# A nanobody against the NTR domain-containing protein of Dreissena polymorpha

## The starting complex

The target is an NTR domain-containing protein from Dreissena polymorpha, and the binder is a 119-residue nanobody. All structures and binding outcomes here are computed, with no measured affinities behind them.

Target sequence: MNIANVLLALSAGFFWYGEACRCGIVEERDRYCRAEWAMIGNVVSSTVVGNERIYTVIVRLSLKGNTGYAPVQVYTPTEGSVCGVTLDVNKNYLLAGSYLEKRLHLGLCSIAREMTRKEVYIYSPPYC

Starting design: EVQLVESGGGLVQPGGSLRLSCAASGRTVSDLHPGWFRQAPGQEREFVALIFVVGNYIDYSDSAKGRFTISRDNAKNTVYLQMNSLKPEDTGVYFCAARGPDGRQSPYWGQGTQVTVSS

This is the structural model for those sequences.
Amino acid sequence: MNIANVLLALSAGFFWYGEACRCGIVEERDRYCRAEWAMIGNVVSSTVVGNERIYTVIVRLSLKGNTGYAPVQVYTPTEGSVCGVTLDVNKNYLLAGSYLEKRLHLGLCSIAREMTRKEVYIYSPPYC
Amino acid sequence: EVQLVESGGGLVQPGGSLRLSCAASGRTVSDLHPGWFRQAPGQEREFVALIFVVGNYIDYSDSAKGRFTISRDNAKNTVYLQMNSLKPEDTGVYFCAARGPDGRQSPYWGQGTQVTVSS
């Protein structure tokens, strides 16, 4: 009875697992406006502690919320099912996310977009 | 409101030096993130140098690195661009720019000063 085994495999959540980390909010303006904090920053290092990846970020420009002015830590999960964010070291980014346990957090529907030197200076965030 | 006025441009021979000044008014330059951009004939405006006071960070374009120095004098409310070892490719209009600490506002721009490097 091979058809029953195939149907069980398909119904065992196979269709849902691969799509868990897709943000339904497509427009960057909408993601920005939902975010609790936003910055333009340079990622200088990363480390993993437990299930968390911790980026050290030099804040170039604080755009929204309280991001601080010194090097700051930005947290994201390492596990795929929790929708972490991967950033390259020595790159400038537009970052926008939420607070989790009073920490800067990047996850599902966050913004993590690489920026050129020109963009770092001239970027104007949208109105919300 | 912030106003920026550039000065110090002119004609200079290759290998020469110029010092551009950008006088700011309306706000203290210590509260701003100043920058310099340039526009050659037929080209888009391009990044030259900037200071982000957050993190005390200075950056230069590849063509400016090692030859140009951005600085500021808070007492005179003025931003400078020292340009050494000038080349014909440095010819263009140089614009002073500044951003406030609130990144939600667009940069302020000056009117520009002409720099011409030719024999």

Numbering is sequential along each chain and follows no antibody scheme. The nanobody sits on a helix near the target's C-terminus. Its Phe37, Leu50, Phe52, Ala97, Arg99 and Pro107 surround target Tyr121, while its Asp59 and Asp62 form salt bridges with target Arg117. CDR2 also reaches target Arg60 and Tyr69, and CDR3 follows the tail beyond the helix.

## CDR3 and the ends of the target helix

The p.Pro34Ser + p.Arg99Val + p.Gly103Tyr mutant shows greatly reduced predicted binding and has no reliable pose. In the starting design, CDR3 Arg99 packs against target Leu61 and Tyr121 and hydrogen bonds to the backbone of Tyr121 and Tyr123, whereas Pro34 (CDR1) and Gly103 (CDR3) only graze the target. A valine side chain cannot make those bonds, but no single mutation can be blamed here.

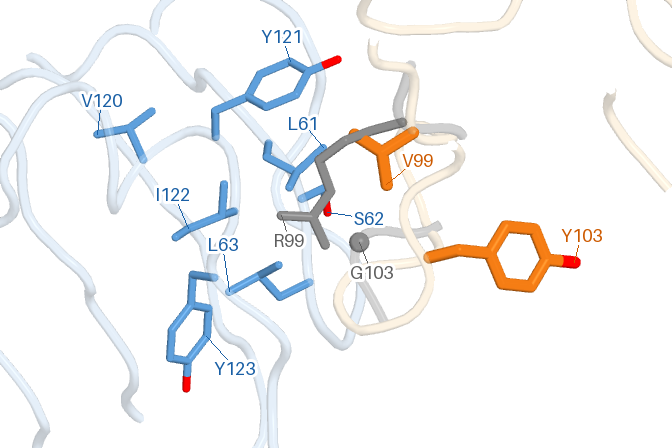
p.Gly103Tyr and p.Arg99Val are overlaid on the earlier pose near target Leu61, Leu63 and Tyr121, with old side chains gray, new ones orange and target residues blue. Only one of the repeated predictions is pictured each time, with dashes for its possible hydrogen bonds; a bond that most other predictions lack is treated as absent in the text.

With p.Ser106Asp, predicted binding persists essentially unchanged. Serine and aspartate at this CDR3 position both hydrogen bond to target Ser124, so the added charge appears to matter little.

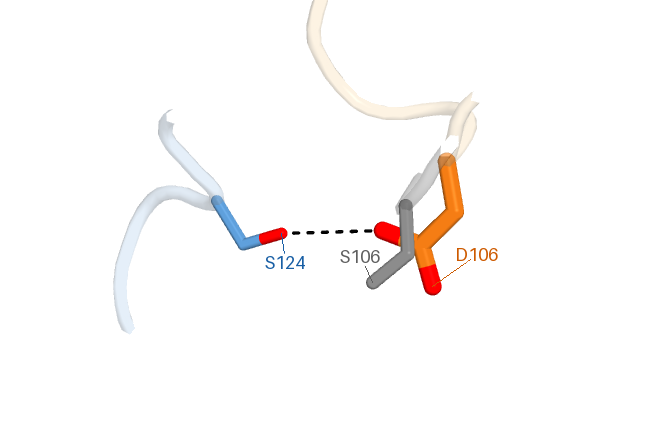
p.Ser106Asp is shown with target Ser124.

For the p.Asp59Tyr mutant, computed affinity falls relative to the running best. CDR2 Asp59 packs against target Arg117 and pairs with its positive charge, while the tyrosine mutant cannot be placed with confidence. Replacing the salt bridge with a bulky neutral ring is the likely cost.

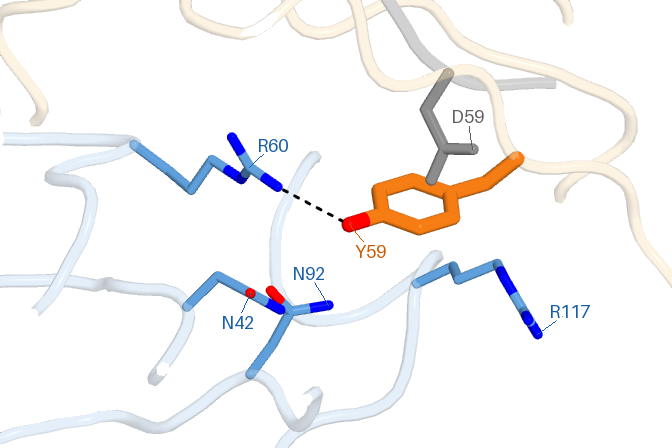
p.Asp59Tyr is shown with target Arg117 and Arg60.

## Around target Tyr121

Predicted binding after p.Pro34Phe is on par with that of the running best. Like proline, phenylalanine at this CDR1 position only brushes target Tyr121. Elsewhere, binder Pro101 gains a backbone hydrogen bond with target Ser62, and binder Leu50 loses its packing on Tyr121, changes that may offset each other.

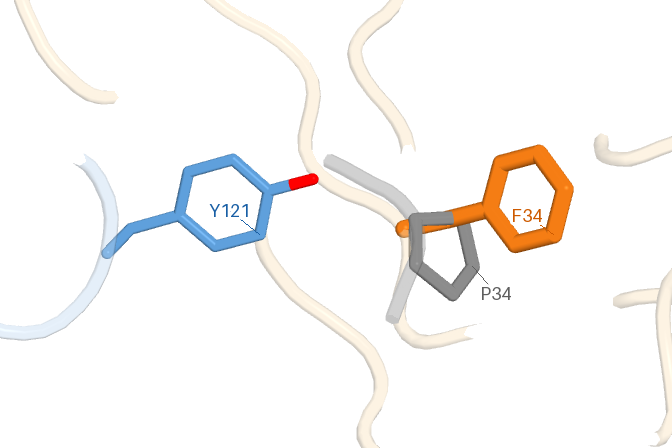
p.Pro34Phe is shown with target Tyr121.

The p.Arg99His mutant shows reduced predicted binding, and its pose is uncertain. Arginine's long CDR3 side chain lies against target Tyr121 while donating hydrogen bonds to the target backbone. Histidine is shorter and mostly uncharged, and probably cannot do both.

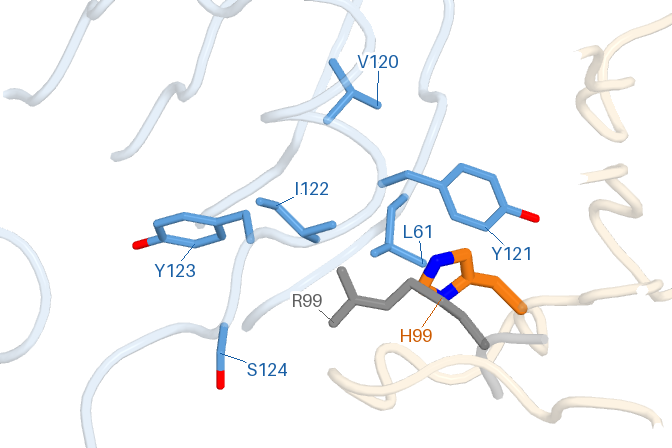
p.Arg99His is shown with target Leu61 and Val120 through Ser124.

With p.Gly35Ser + p.Phe52Tyr + p.Val54Ala, modelled binding deteriorates, and no dependable pose emerges. Beforehand, CDR1 Gly35 lies just beside target Tyr121, CDR2 Phe52 packs on target Arg60, Val120 and Tyr121, and CDR2 Val54 rests on target Tyr69. Added hydroxyls may crowd the site and alanine offers less packing surface, but these effects cannot be separated.

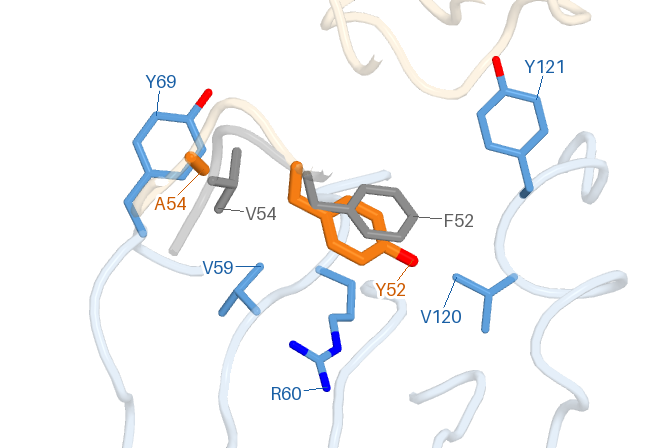
p.Phe52Tyr and p.Val54Ala are shown with target Arg60, Tyr69, Val120 and Tyr121.

## The target's strand and neighboring loops

For the p.Arg104His mutant, predicted affinity stays level. CDR3 Arg104 has only glancing contact with target Leu63 and Pro125, and histidine hydrogen bonds to the Leu63 backbone. The new bond brings no evident gain, perhaps because it merely replaces one to water. The starting design remains the running best.

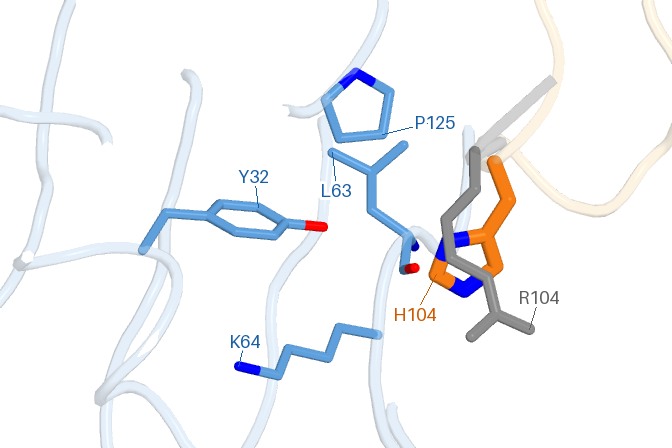
p.Arg104His is shown with target Leu63 and Pro125.

Predicted binding after p.His33Asn is better than that of the running best, and the mutation is carried forward. Both residues at this CDR1 position hydrogen bond to target Tyr121 through their backbone. Binder Pro101 gains a backbone bond with target Ser62, but that also appears in the p.Pro34Phe mutant without net benefit. The smaller asparagine may let the loops settle more easily, although the contacts do not establish this.

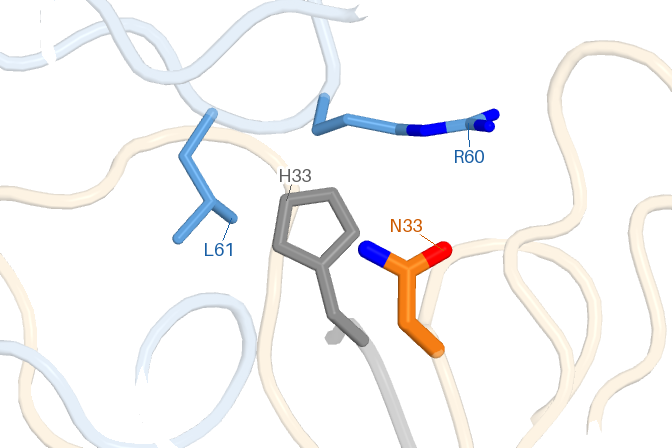
p.His33Asn is shown with target Arg60 and Leu61.

The p.Gly55Thr mutant shows improved predicted binding and becomes the running best. CDR2 Gly55 has no lasting contact, whereas threonine packs on target Tyr69, joined by binder Val54. Binder Gly35 gains a backbone hydrogen bond to target Tyr121, and binder Phe47 packs on target Lys118. The Pro101 bond is lost, as are some of binder Arg99's contacts, including its packing on target Leu61. Giving the Tyr69 ring a side chain to rest against plausibly outweighs these losses.

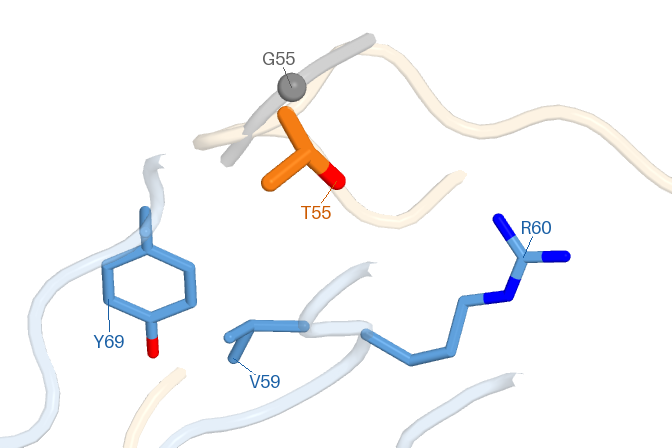
p.Gly55Thr is shown with target Val59, Arg60 and Tyr69, with the old binder overlaid on the new pose.

## CDR3 along the target's tail

With p.Arg99Leu, predicted binding deteriorates sharply, leaving no trustworthy pose. In the running best, Arg99 packs on target Tyr121 and hydrogen bonds to the backbone of Tyr121, Ile122 and Tyr123. Leucine offers a nonpolar surface but no side-chain donor. Together with the histidine result, this suggests a need for arginine's reach and hydrogen bonding, which suit the carbonyls exposed at a helix end.

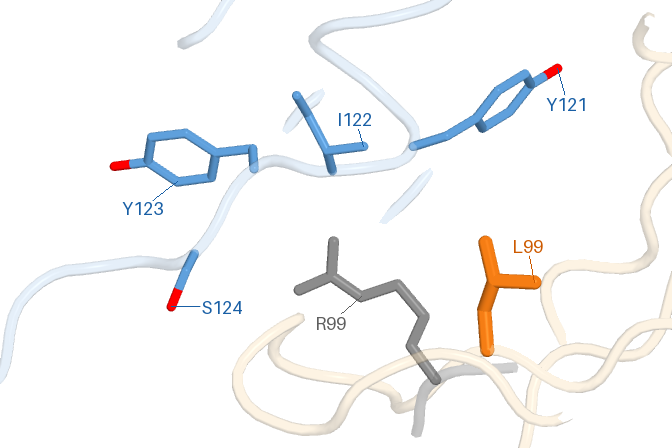
p.Arg99Leu is shown with target Tyr121 through Ser124.

For the p.Ile58Thr + p.Gln105Arg + p.Ser106Gly mutant, computed affinity rises, and all three mutations are kept. Position 58 in CDR2 has no stable contact before or after, and CDR3 positions 105 and 106 give up their faint contact with target Ser124. Elsewhere, binder Gly103 gains a backbone hydrogen bond to Ser124, Phe52 packs on target Leu61, and Phe37 shifts from target Ile122 to Lys118. Binder Pro107 loosens its hold on target Tyr121. The benefit seems indirect, perhaps from a reshaped CDR3, and cannot be assigned to one mutation.

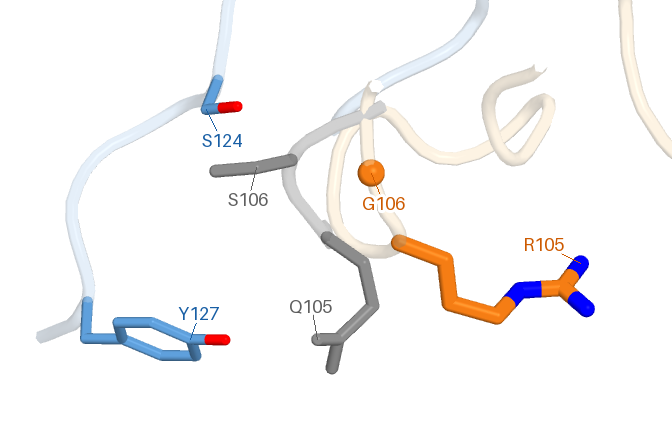
p.Ser106Gly and p.Gln105Arg are shown with target Ser124 and Tyr127.

Predicted binding after p.Pro107Ala is far worse than that of the running best. Both residues only graze target Tyr121, so direct contact does not explain the drop. Binder Gly103 loses its bond to target Ser124, and Arg99 its bond to the target Ile122 backbone. Binder Phe37 returns to Ile122, and Pro101 gains a bond to target Tyr69. Proline's rigid ring may be what holds CDR3 in shape.

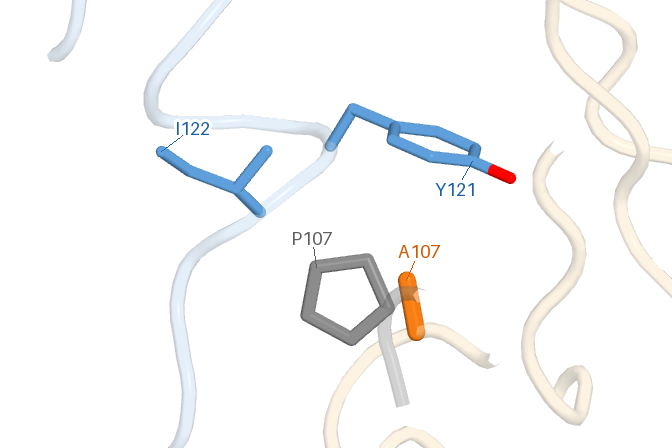
p.Pro107Ala is shown with target Tyr121 and Ile122.

## Across the CDRs

The p.Tyr57Thr + p.Asp59Trp + p.Gly103Thr mutant shows much weaker predicted binding and cannot be reliably positioned. In the running best, CDR2 Tyr57 packs on target Arg60, Asp59 pairs with target Arg117, and the Gly103 backbone bonds to target Ser124. The mutations remove an aromatic face and a negative charge, and may restrict the CDR3 turn. Any of these could contribute.

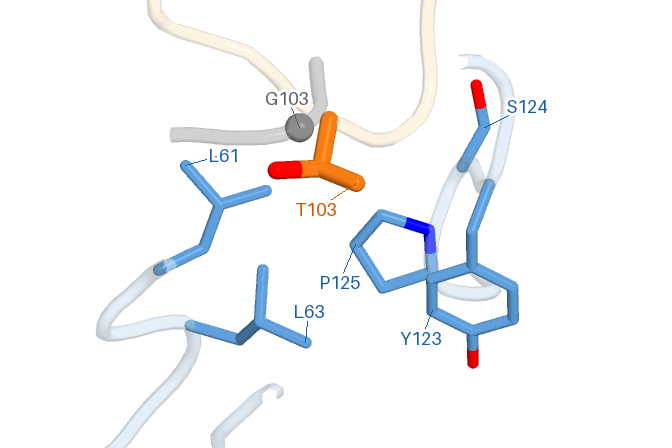
p.Gly103Thr is overlaid on the earlier pose near target Leu63, Tyr123, Ser124 and Pro125.

With p.Asn33Ser + p.Arg104Glu + p.Gly106His, modelled binding deteriorates severely. Ser33 keeps the CDR1 backbone bond to target Tyr121, and His106 brushes target Ser124, which glycine does not. In the running best, Arg104 now hydrogen bonds to the backbone of target Pro125 and Pro126 and packs on Pro125 and Tyr127; glutamate keeps none of this. Binder Arg105 picks up bonds to the tail, but Gly103 and Arg99 lose theirs to target Ser124 and Ile122. Glutamate's inability to donate to carbonyls is a plausible cause, though it is not tested alone.

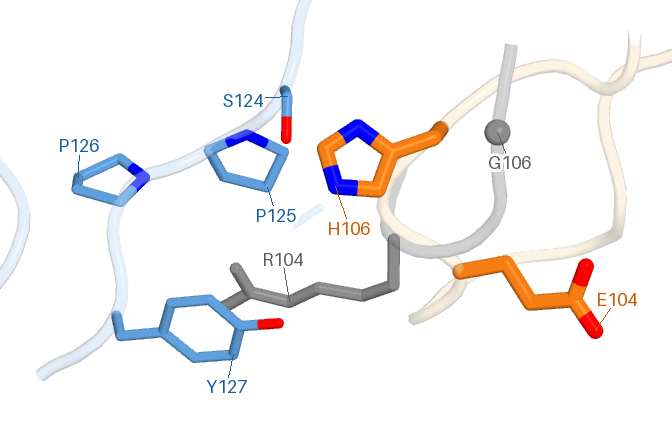
p.Arg104Glu and p.Gly106His are shown with target Ser124 through Tyr127.

For the p.Gly35Val + p.Thr55Ser + p.Asp59Ser mutant, predicted affinity falls steeply, and the pose is unresolved. Valine adds bulk where the Gly35 backbone bonds to target Tyr121. Ser55 lacks the methyl group of the threonine that rests on target Tyr69, and Ser59 cannot form a salt bridge with target Arg117. Their separate contributions are unknown.

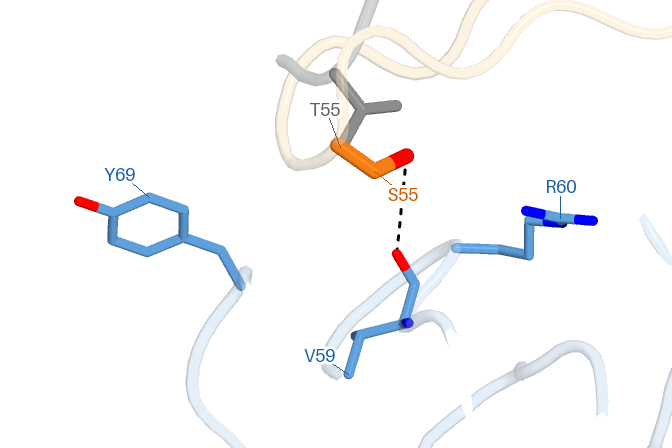
p.Thr55Ser is shown with target Val59, Arg60 and Tyr69.

## What the target favors

The best design overall carries p.His33Asn + p.Gly55Thr + p.Ile58Thr + p.Gln105Arg + p.Ser106Gly. Its predicted binding is far better than that of the starting design, with moderate confidence in the modelled interface.

Final design: EVQLVESGGGLVQPGGSLRLSCAASGRTVSDLNPGWFRQAPGQEREFVALIFVVTNYTDYSDSAKGRFTISRDNAKNTVYLQMNSLKPEDTGVYFCAARGPDGRRGPYWGQGTQVTVSS

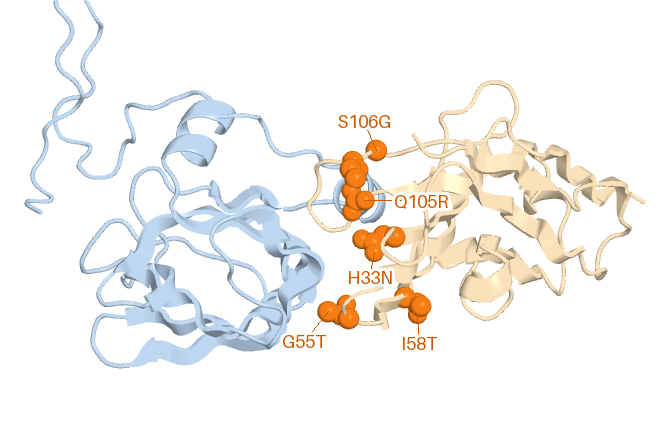
The final complex shows the target in pale blue and the binder in pale orange, with side chains that differ from the start as orange spheres.

The predictions favor a binder that encloses target Tyr121, with nonpolar side chains at positions 37, 50 and 97 and backbone hydrogen bonds from 33, 35, 97 and 98. They favor asparagine over histidine at 33, arginine at 99 for the helix end, and aspartates at 59 and 62 facing target Arg117. In CDR2, aromatic residues at 52 and 57 cover target Arg60, while Val54 and Thr55 meet target Tyr69. Along the tail, the preferred CDR3 has Gly103, Arg104 and Pro107, the proline apparently serving loop shape.

The changes to avoid on the clearest evidence are shorter side chains at binder position 99, a bulky neutral residue at 59 and alanine at 107. Replacing Gly35 or Gly103, or placing an acid at 104, also looks unfavorable, though only from combined mutations.